Client: Which surface of bacterial cytidine deaminase does this antibody Fv cover?

Target: METKELINIALKARENAHAPYSNFKVGAAILCSSGKVYTGSNVESSSYGLTICAERVALVKALSEGETDFESIAVVSTPGASPCGACRQLLWDYTKDIPVYLSDLKMNFVERKLSVLLPYPFDNSQLISTNER

Starting binder: VH: EVQLVQSGAEVKKPGSSVKVSCKASGYTFRPGYISWVRQAPGQGLEWMGEINPEYGITYYAQKFQGRVTITADESTSTAYMELSSLRSEDTAVYYCARVRFNPRSGLLYWGQGTLVTVSS VL: NFMLTQPHSVSESPGKTVTISCTRSSGDIGYLYVQWYQQRPGSAPTTVIYMDSRRLSGVPDRFSGSIDSSSNSASLTISGLKTEDEADYYCQSGEYTTNTRVFGGGTKLTVL

Predicted complex (target, then binder):
Amino acid sequence: METKELINIALKARENAHAPYSNFKVGAAILCSSGKVYTGSNVESSSYGLTICAERVALVKALSEGETDFESIAVVSTPGASPCGACRQLLWDYTKDIPVYLSDLKMNFVERKLSVLLPYPFDNSQLISTNER
Amino acid sequence: EVQLVQSGAEVKKPGSSVKVSCKASGYTFRPGYISWVRQAPGQGLEWMGEINPEYGITYYAQKFQGRVTITADESTSTAYMELSSLRSEDTAVYYCARVRFNPRSGLLYWGQGTLVTVSS
Amino acid sequence: NFMLTQPHSVSESPGKTVTISCTRSSGDIGYLYVQWYQQRPGSAPTTVIYMDSRRLSGVPDRFSGSIDSSSNSASLTISGLKTEDEADYYCQSGEYTTNTRVFGGGTKLTVL
């Protein structure tokens, strides 16, 4: 699967995000070793402990459908932001070290190993790209 | 389970072209990539290029730019590598290899190799 | 762009452990995946390690791959060395900005 194809699937998935509190919409697409792709979008709650990131939705959907091995994941947001720490940890727990494509809405993306992203800060840090948050 | 069977050895004159075939079986041809690697006698492995057969998208090593053309035929599950303007230093064993769905994975399954000899 | 440097040869006794290094000349090896291939004389290469540390199906678990960011290198480690492991070993990494692949120069493993 071409990298831009997976990113585009994640971009389309972003359209289903429910982010009424932050207006920060994220789409994700995870490629499984079966060749199947599962998508996710973030869903916010007024109880922050119940908020679910797009990457988590994609991963748990794939796991609940019986997928056990993963090849790559694309994550799309306006700035091309990294996954949050909880999502990085959950991905690491189940996917091993896979490539992560971090894209803005215009298909400008960077590629990182998941292992490189684990120490990567999510707060006011920027991705290695020309885009601003 | 996955098998890549290449065409037979060839003897070519300098300045001519060679086209090596690589037929895939035992797995679906369309998902993934076919990569081409050569090995001159007593030398290491040298990557030439690869194709995504689903879209016909190709990638080439700069060294071979303008001399190599990689193609695929989905109906026969066959990839081809054509090298033009042959020189004696193009004498090598040419391998095809399969890269699965993730283009960042390795060359996971290899063909048996095709010896191309370029002599005057 | 970059080179992958391997020792020309390594040797070790049966039952021992050997490590073959692969050093990247520029760019961080930790950001790009490394593969390892085995080639016996007169044979096509076979894949032993892909995506840094994953073994291809059928490869014994005594083969392992690792990345060392401090030395900008990858390593193939073979424990419980057997005479059948005598082969040439190649590392390979990529450059995703150009979608190209680069092989190391190869290492001849001799089992004494």

Consultant: It covers a patch rich in charged residues, spanning the N-terminus, the Ser33 loop, Glu71, Asp97 to Pro99, and Glu111 to Val116. Binder residues carry H: or L: for the heavy or light chain, target residues have no prefix, and numbering is sequential along each chain. Every structure and binding effect here is computed, not measured.

Client: True or false: H:Pro103Glu weakens predicted binding.

Consultant: True, it comes out weaker. This CDR-H3 proline only grazes Met1 and Thr3, and the glutamate design has no reliable pose. Added negative charge may be unwelcome near Glu71.

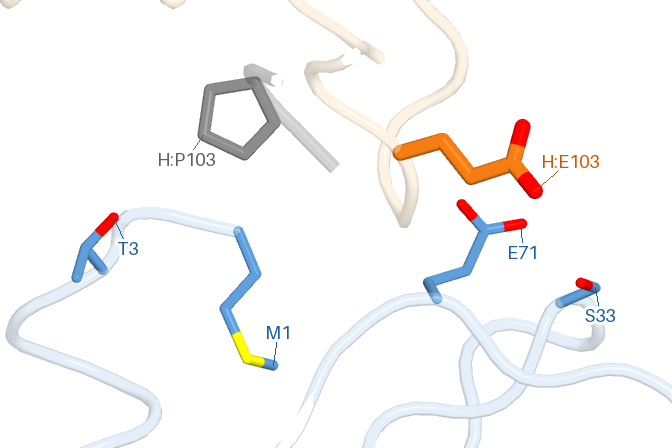
H:Pro103Glu is overlaid on the earlier pose, old side chain gray and new orange, with target Met1, Thr3, Ser33 and Glu71 blue. Only one of the repeated predictions is pictured each time, with dashes for its possible hydrogen bonds; the text goes by what most predictions agree on, which may be fewer bonds.

Client: In the model, does L:Tyr31Glu tighten or loosen the complex?

Consultant: It tightens the modelled complex greatly and becomes the running best. The CDR-L1 tyrosine rests against Val116, whereas glutamate just brushes Lys113. Charge attraction may help, but so light a contact hardly explains the gain.

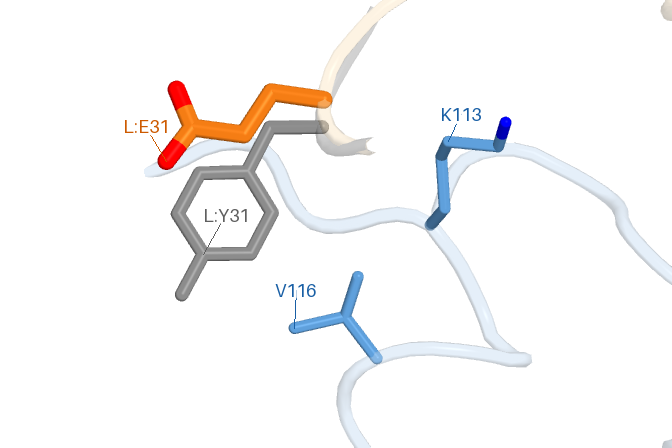
L:Tyr31Glu is shown with target Lys113 and Val116.

Client: Is binding preserved, improved or reduced following H:Phe101Lys?

Consultant: Reduced, in the prediction. This CDR-H3 position keeps its backbone hydrogen bond to Met1, but lysine gives up packing against Ser33 and Ser34, and H:Arg104 stops packing against Glu111. New contacts with Met1 and the Gly35 backbone apparently fail to compensate.

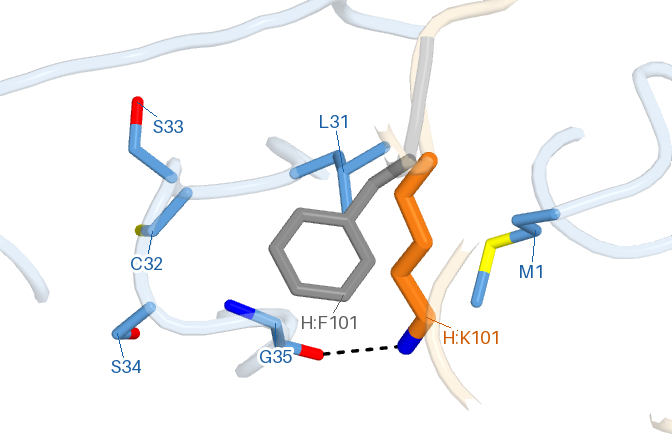
H:Phe101Lys is shown with target Met1 and Leu31 through Gly35.

Client: True or false: H:Asn102Arg/L:Gly30Trp makes a weaker binder.

Consultant: True, it is predicted to be far weaker. Beforehand, H:Asn102 hydrogen-bonds to the Glu71 backbone, and the backbone of L:Gly30 to Lys113. The new design cannot be placed confidently. Both replacements may be too bulky, but their effects cannot be separated.

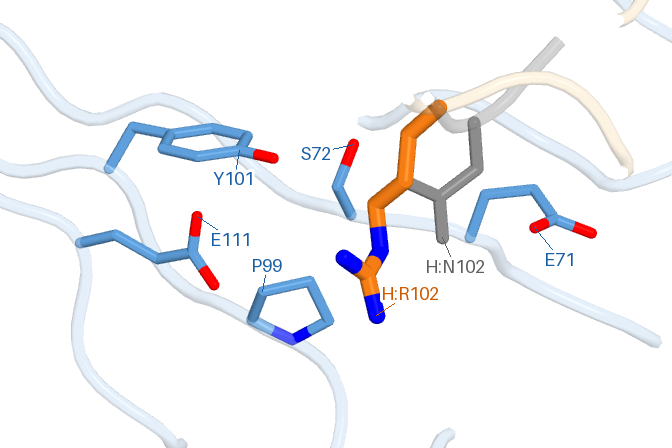
H:Asn102Arg is shown with target Glu71, Ser72, Pro99 and Tyr101.

Client: Does H:Arg104His tighten or loosen the modelled complex?

Consultant: It loosens it sharply in the model. Both side chains lie against Pro99 and Glu111 from CDR-H3, but arginine's salt bridge to Glu111 becomes a hydrogen bond. Histidine, shorter and mostly neutral, is probably a poorer partner for that carboxylate.

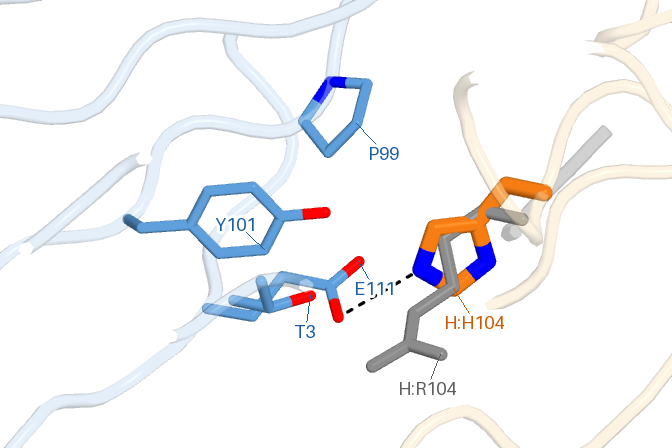
H:Arg104His is shown with target Pro99, Tyr101 and Glu111.

Client: Does L:Met51Ile preserve, improve or reduce binding?

Consultant: Predicted binding is greatly reduced. The CDR-L2 methionine only skims Asp97 and Pro99, and no dependable pose emerges with isoleucine. Branching near the backbone might disturb the loop; the contacts alone don't explain the loss.

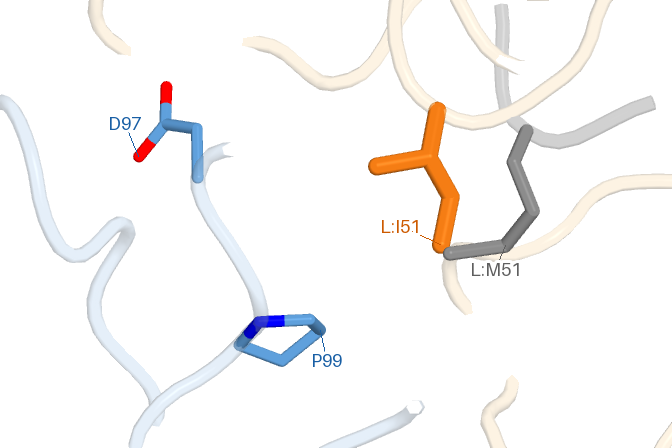
L:Met51Ile is shown with target Asp97 and Pro99.

Client: True or false: L:Arg54Met weakens binding.

Consultant: True, computed binding weakens. The CDR-L2 arginine lightly touches Phe70, Thr95, Asp97 and Ile98, while methionine settles against Lys96. Losing a positive charge near Asp97 may outweigh that packing.

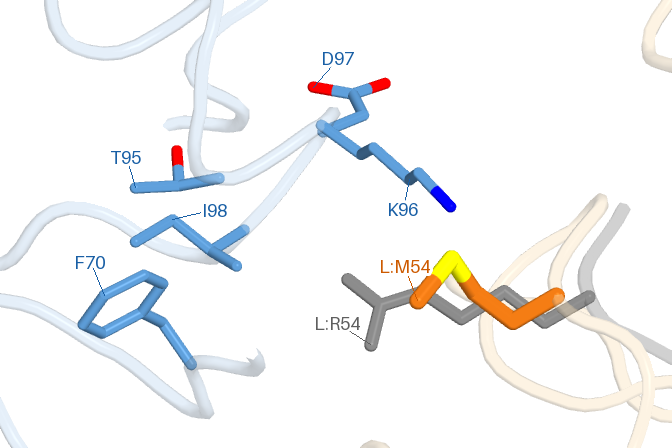
L:Arg54Met is shown with target Phe70 and Thr95 through Ile98.

Client: Is the complex tighter or looser with H:Tyr33Lys/L:Tyr33Arg?

Consultant: Much looser, by prediction. In CDR-H1, H:Tyr33 hydrogen-bonds to Met1 and Glu2. In CDR-L1, L:Tyr33 bonds to the Asp97 and Ile98 backbones and lies against Pro99 and Lys113. The replacements yield no trustworthy pose. Flexible cations probably cannot mimic these rings, though neither swap is isolated.

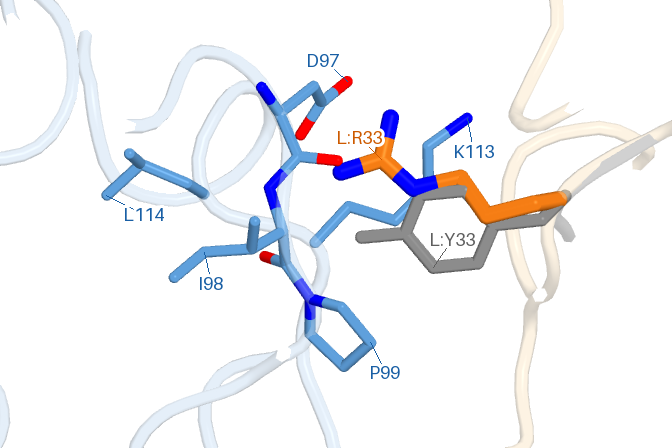
L:Tyr33Arg is overlaid on the earlier pose beside target Asp97, Ile98, Pro99 and Lys113.

Client: Is binding preserved, improved or reduced after L:Arg54Gln?

Consultant: Reduced, the model says. Glutamine trades arginine's glancing contacts for packing and a hydrogen bond with Lys96, while L:Tyr33 loses its packing against Asp97 and Ile98. Both neutral replacements fall short, suggesting that the charge matters.

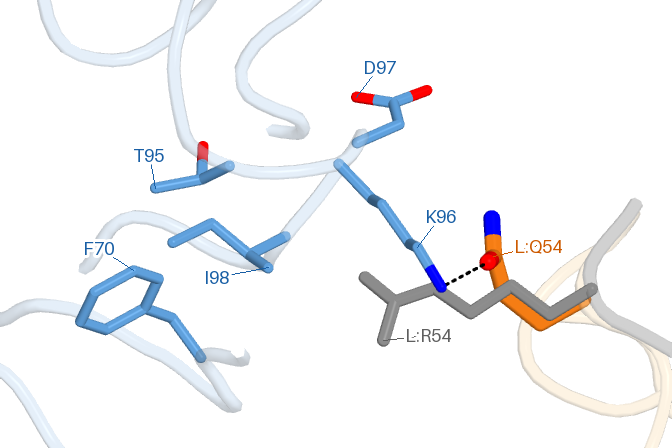
L:Arg54Gln is shown with target Phe70 and Thr95 through Ile98.

Client: True or false: H:Tyr55Asp gives a weaker binder.

Consultant: True, expected binding is much weaker. The CDR-H2 tyrosine leans on and hydrogen-bonds to Glu5, in a target helix. The aspartate design's placement is uncertain, but repulsion between carboxylates is a plausible cause.

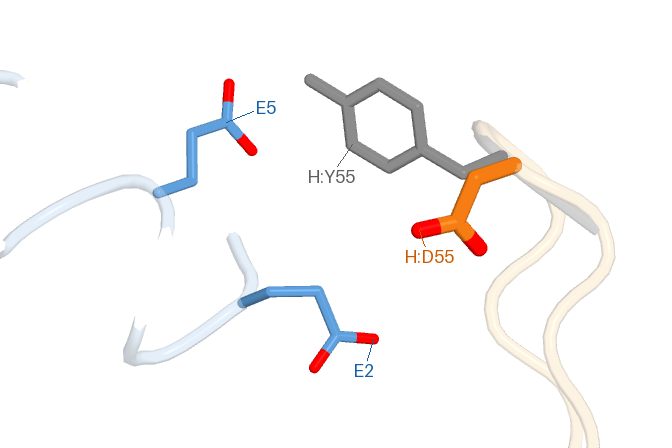
H:Tyr55Asp is shown with target Glu2 and Glu5.

Client: Does H:Phe101Pro tighten or loosen the complex?

Consultant: It tightens the predicted complex and joins L:Tyr31Glu in the running best. Proline keeps the Met1 backbone bond and Ser33 contact, exchanging Leu31, Ser34 and Gly35 for Glu71. H:Pro31 now covers Ser34 and Gly35, and H:Arg100 gains a salt bridge to Asp69, so the smaller residue may let its neighbours settle closer.

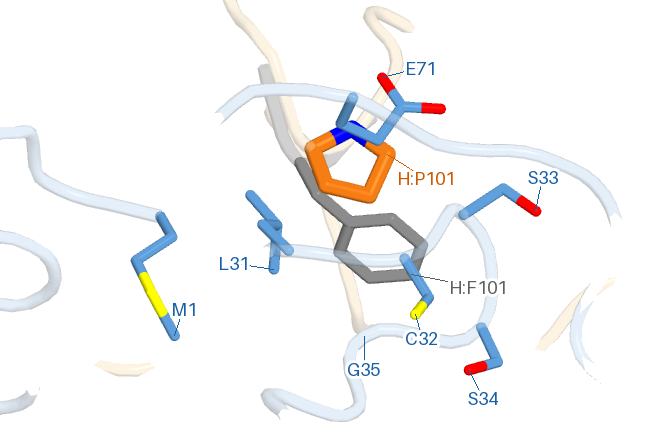
H:Phe101Pro is shown with target Met1, Leu31 through Gly35, and Glu71.

Client: Does H:Glu54Lys leave binding preserved, improved or reduced?

Consultant: Preserved, as computed, so the swap is not kept. The CDR-H2 glutamate has no stable target contact, while lysine forms a salt bridge with Glu5. The cost of shedding water may cancel that attraction.

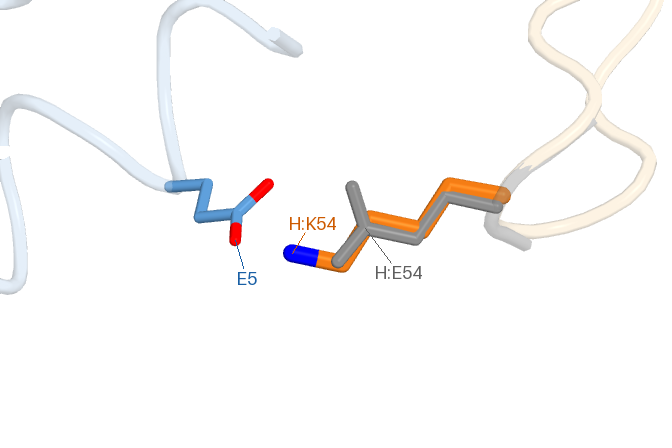
H:Glu54Lys is shown with target Glu5.

Client: True or false: H:Pro31Thr/L:Met51Tyr weakens binding.

Consultant: False; predicted binding barely shifts, and the running best stands. Threonine in CDR-H1 loses proline's contacts with Ser34 and Gly35. Tyrosine replaces methionine's faint contacts with packing against Glu71, Ile98 and Pro99, and bonds to the Glu71 backbone as H:Asn102 loses its bond there. Gains and losses may offset each other.

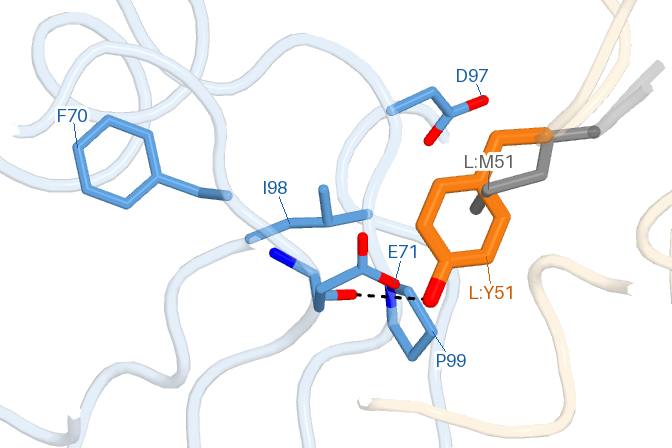
L:Met51Tyr is shown with target Glu71 and Asp97 through Pro99.

Client: In the model, does H:Arg104Lys tighten or loosen the complex?

Consultant: The modelled complex loosens greatly. The Glu111 salt bridge and Pro99 packing disappear, leaving lysine scarcely touching Tyr101 and Glu111. Together with histidine, this suggests that the site needs arginine's reach and flat guanidinium group, beyond charge alone.

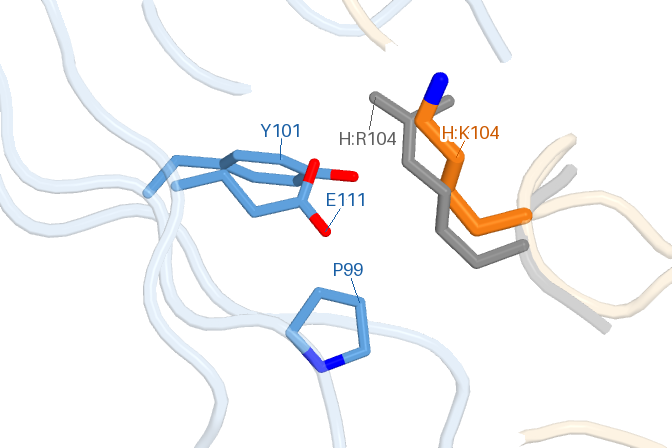
H:Arg104Lys is shown with target Pro99, Tyr101 and Glu111.

Client: Is binding preserved, improved or reduced following H:Asn102His?

Consultant: Heavily reduced, in the prediction. Asparagine hydrogen-bonds with Glu71 and nestles against it and Pro99, while histidine gives no convincing pose. The small amide probably fits where larger groups cannot, consistent with the earlier design carrying arginine here.

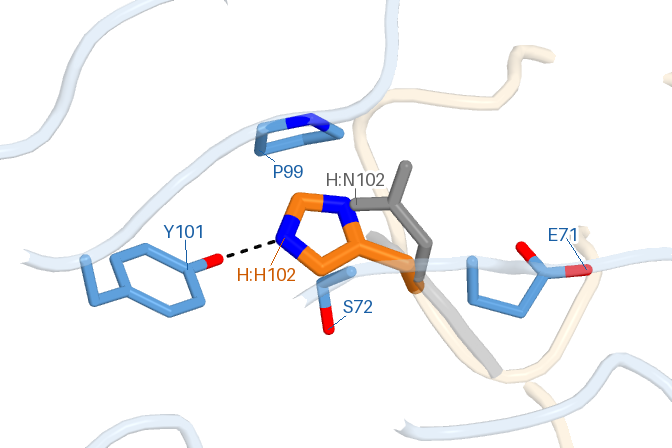
H:Asn102His is shown with target Glu71, Ser72, Pro99 and Tyr101.

Client: True or false: H:Tyr55Arg/H:Pro101Leu makes a weaker binder.

Consultant: False, it is predicted to be stronger and becomes the running best. Arginine replaces tyrosine's hydrogen bond and packing at Glu5 with a salt bridge. Leucine retains proline's contacts with Met1, Ser33 and Glu71. Elsewhere, H:Tyr33 gains a bond to the Glu2 backbone and H:Arg100 to Ser33, while H:Pro31 releases Ser34 and Gly35. Charge pairing plausibly helps, but neither swap can take the credit alone.

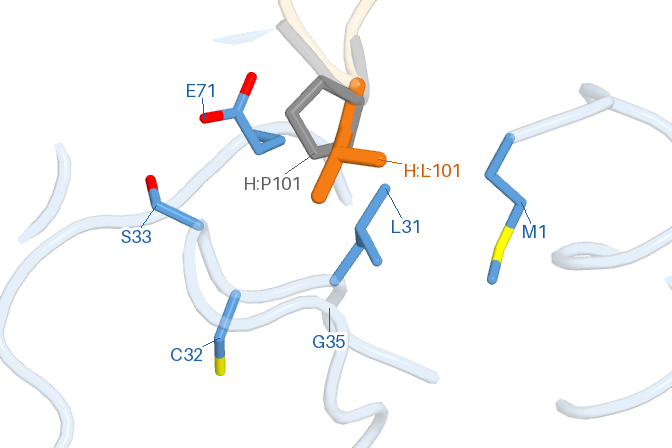
H:Pro101Leu is shown with target Met1, Ser33, Gly35 and Glu71.

Client: Does H:Arg100Tyr tighten or loosen the complex?

Consultant: It loosens the computed complex severely. The CDR-H3 arginine forms salt bridges with Asp69 and Glu71 and hydrogen-bonds to Ser33. Tyrosine holds only Ser33, and H:Asn102 also loses contacts. A neutral ring probably cannot satisfy this acidic spot.

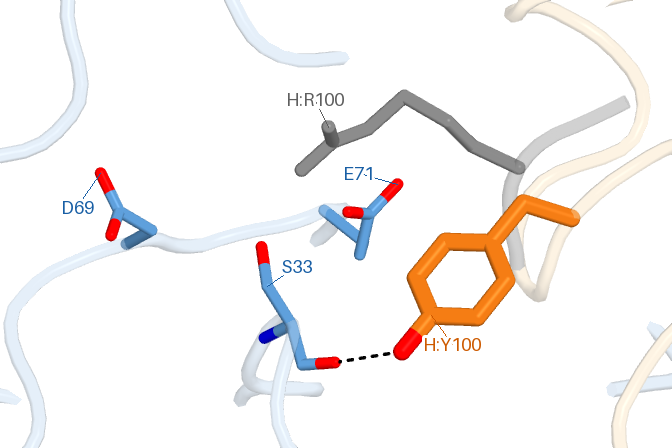
H:Arg100Tyr is shown with target Ser33, Asp69 and Glu71.

Client: Which design is best overall?

Consultant: The one carrying H:Tyr55Arg/H:Phe101Leu/L:Tyr31Glu relative to the start. It is predicted to bind far better, and its interface is modelled with confidence.

Final binder: VH: EVQLVQSGAEVKKPGSSVKVSCKASGYTFRPGYISWVRQAPGQGLEWMGEINPERGITYYAQKFQGRVTITADESTSTAYMELSSLRSEDTAVYYCARVRLNPRSGLLYWGQGTLVTVSS VL: NFMLTQPHSVSESPGKTVTISCTRSSGDIGELYVQWYQQRPGSAPTTVIYMDSRRLSGVPDRFSGSIDSSSNSASLTISGLKTEDEADYYCQSGEYTTNTRVFGGGTKLTVL

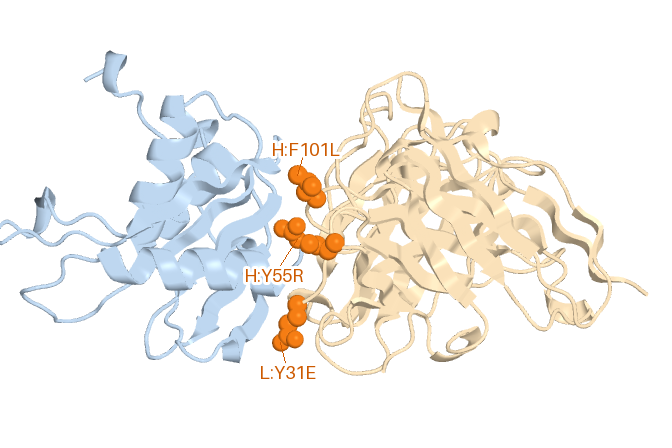
The whole final complex shows the target in pale blue and the binder in pale orange, with side chains that differ from the start as orange spheres.

Client: What does this target want from a binder?

Consultant: The predictions favor arginines facing its acids: H:Arg100 at Asp69 and Glu71, H:Arg104 at Glu111, L:Arg54 near Asp97 and, less certainly, H:Arg55 at Glu5. They also favor the small amide of H:Asn102, glutamate at L:31 near Lys113, and a nonpolar, nonaromatic residue such as proline or leucine at H:101. H:Tyr33 and L:Tyr33 appear to anchor the regions around Glu2 and Pro99.

They disfavor acids at H:55 or H:103, lysine at H:101, isoleucine at L:51, larger residues at H:102, and even similar substitutes for H:Arg104. An added salt bridge, as at H:54, does not by itself ensure better predicted binding.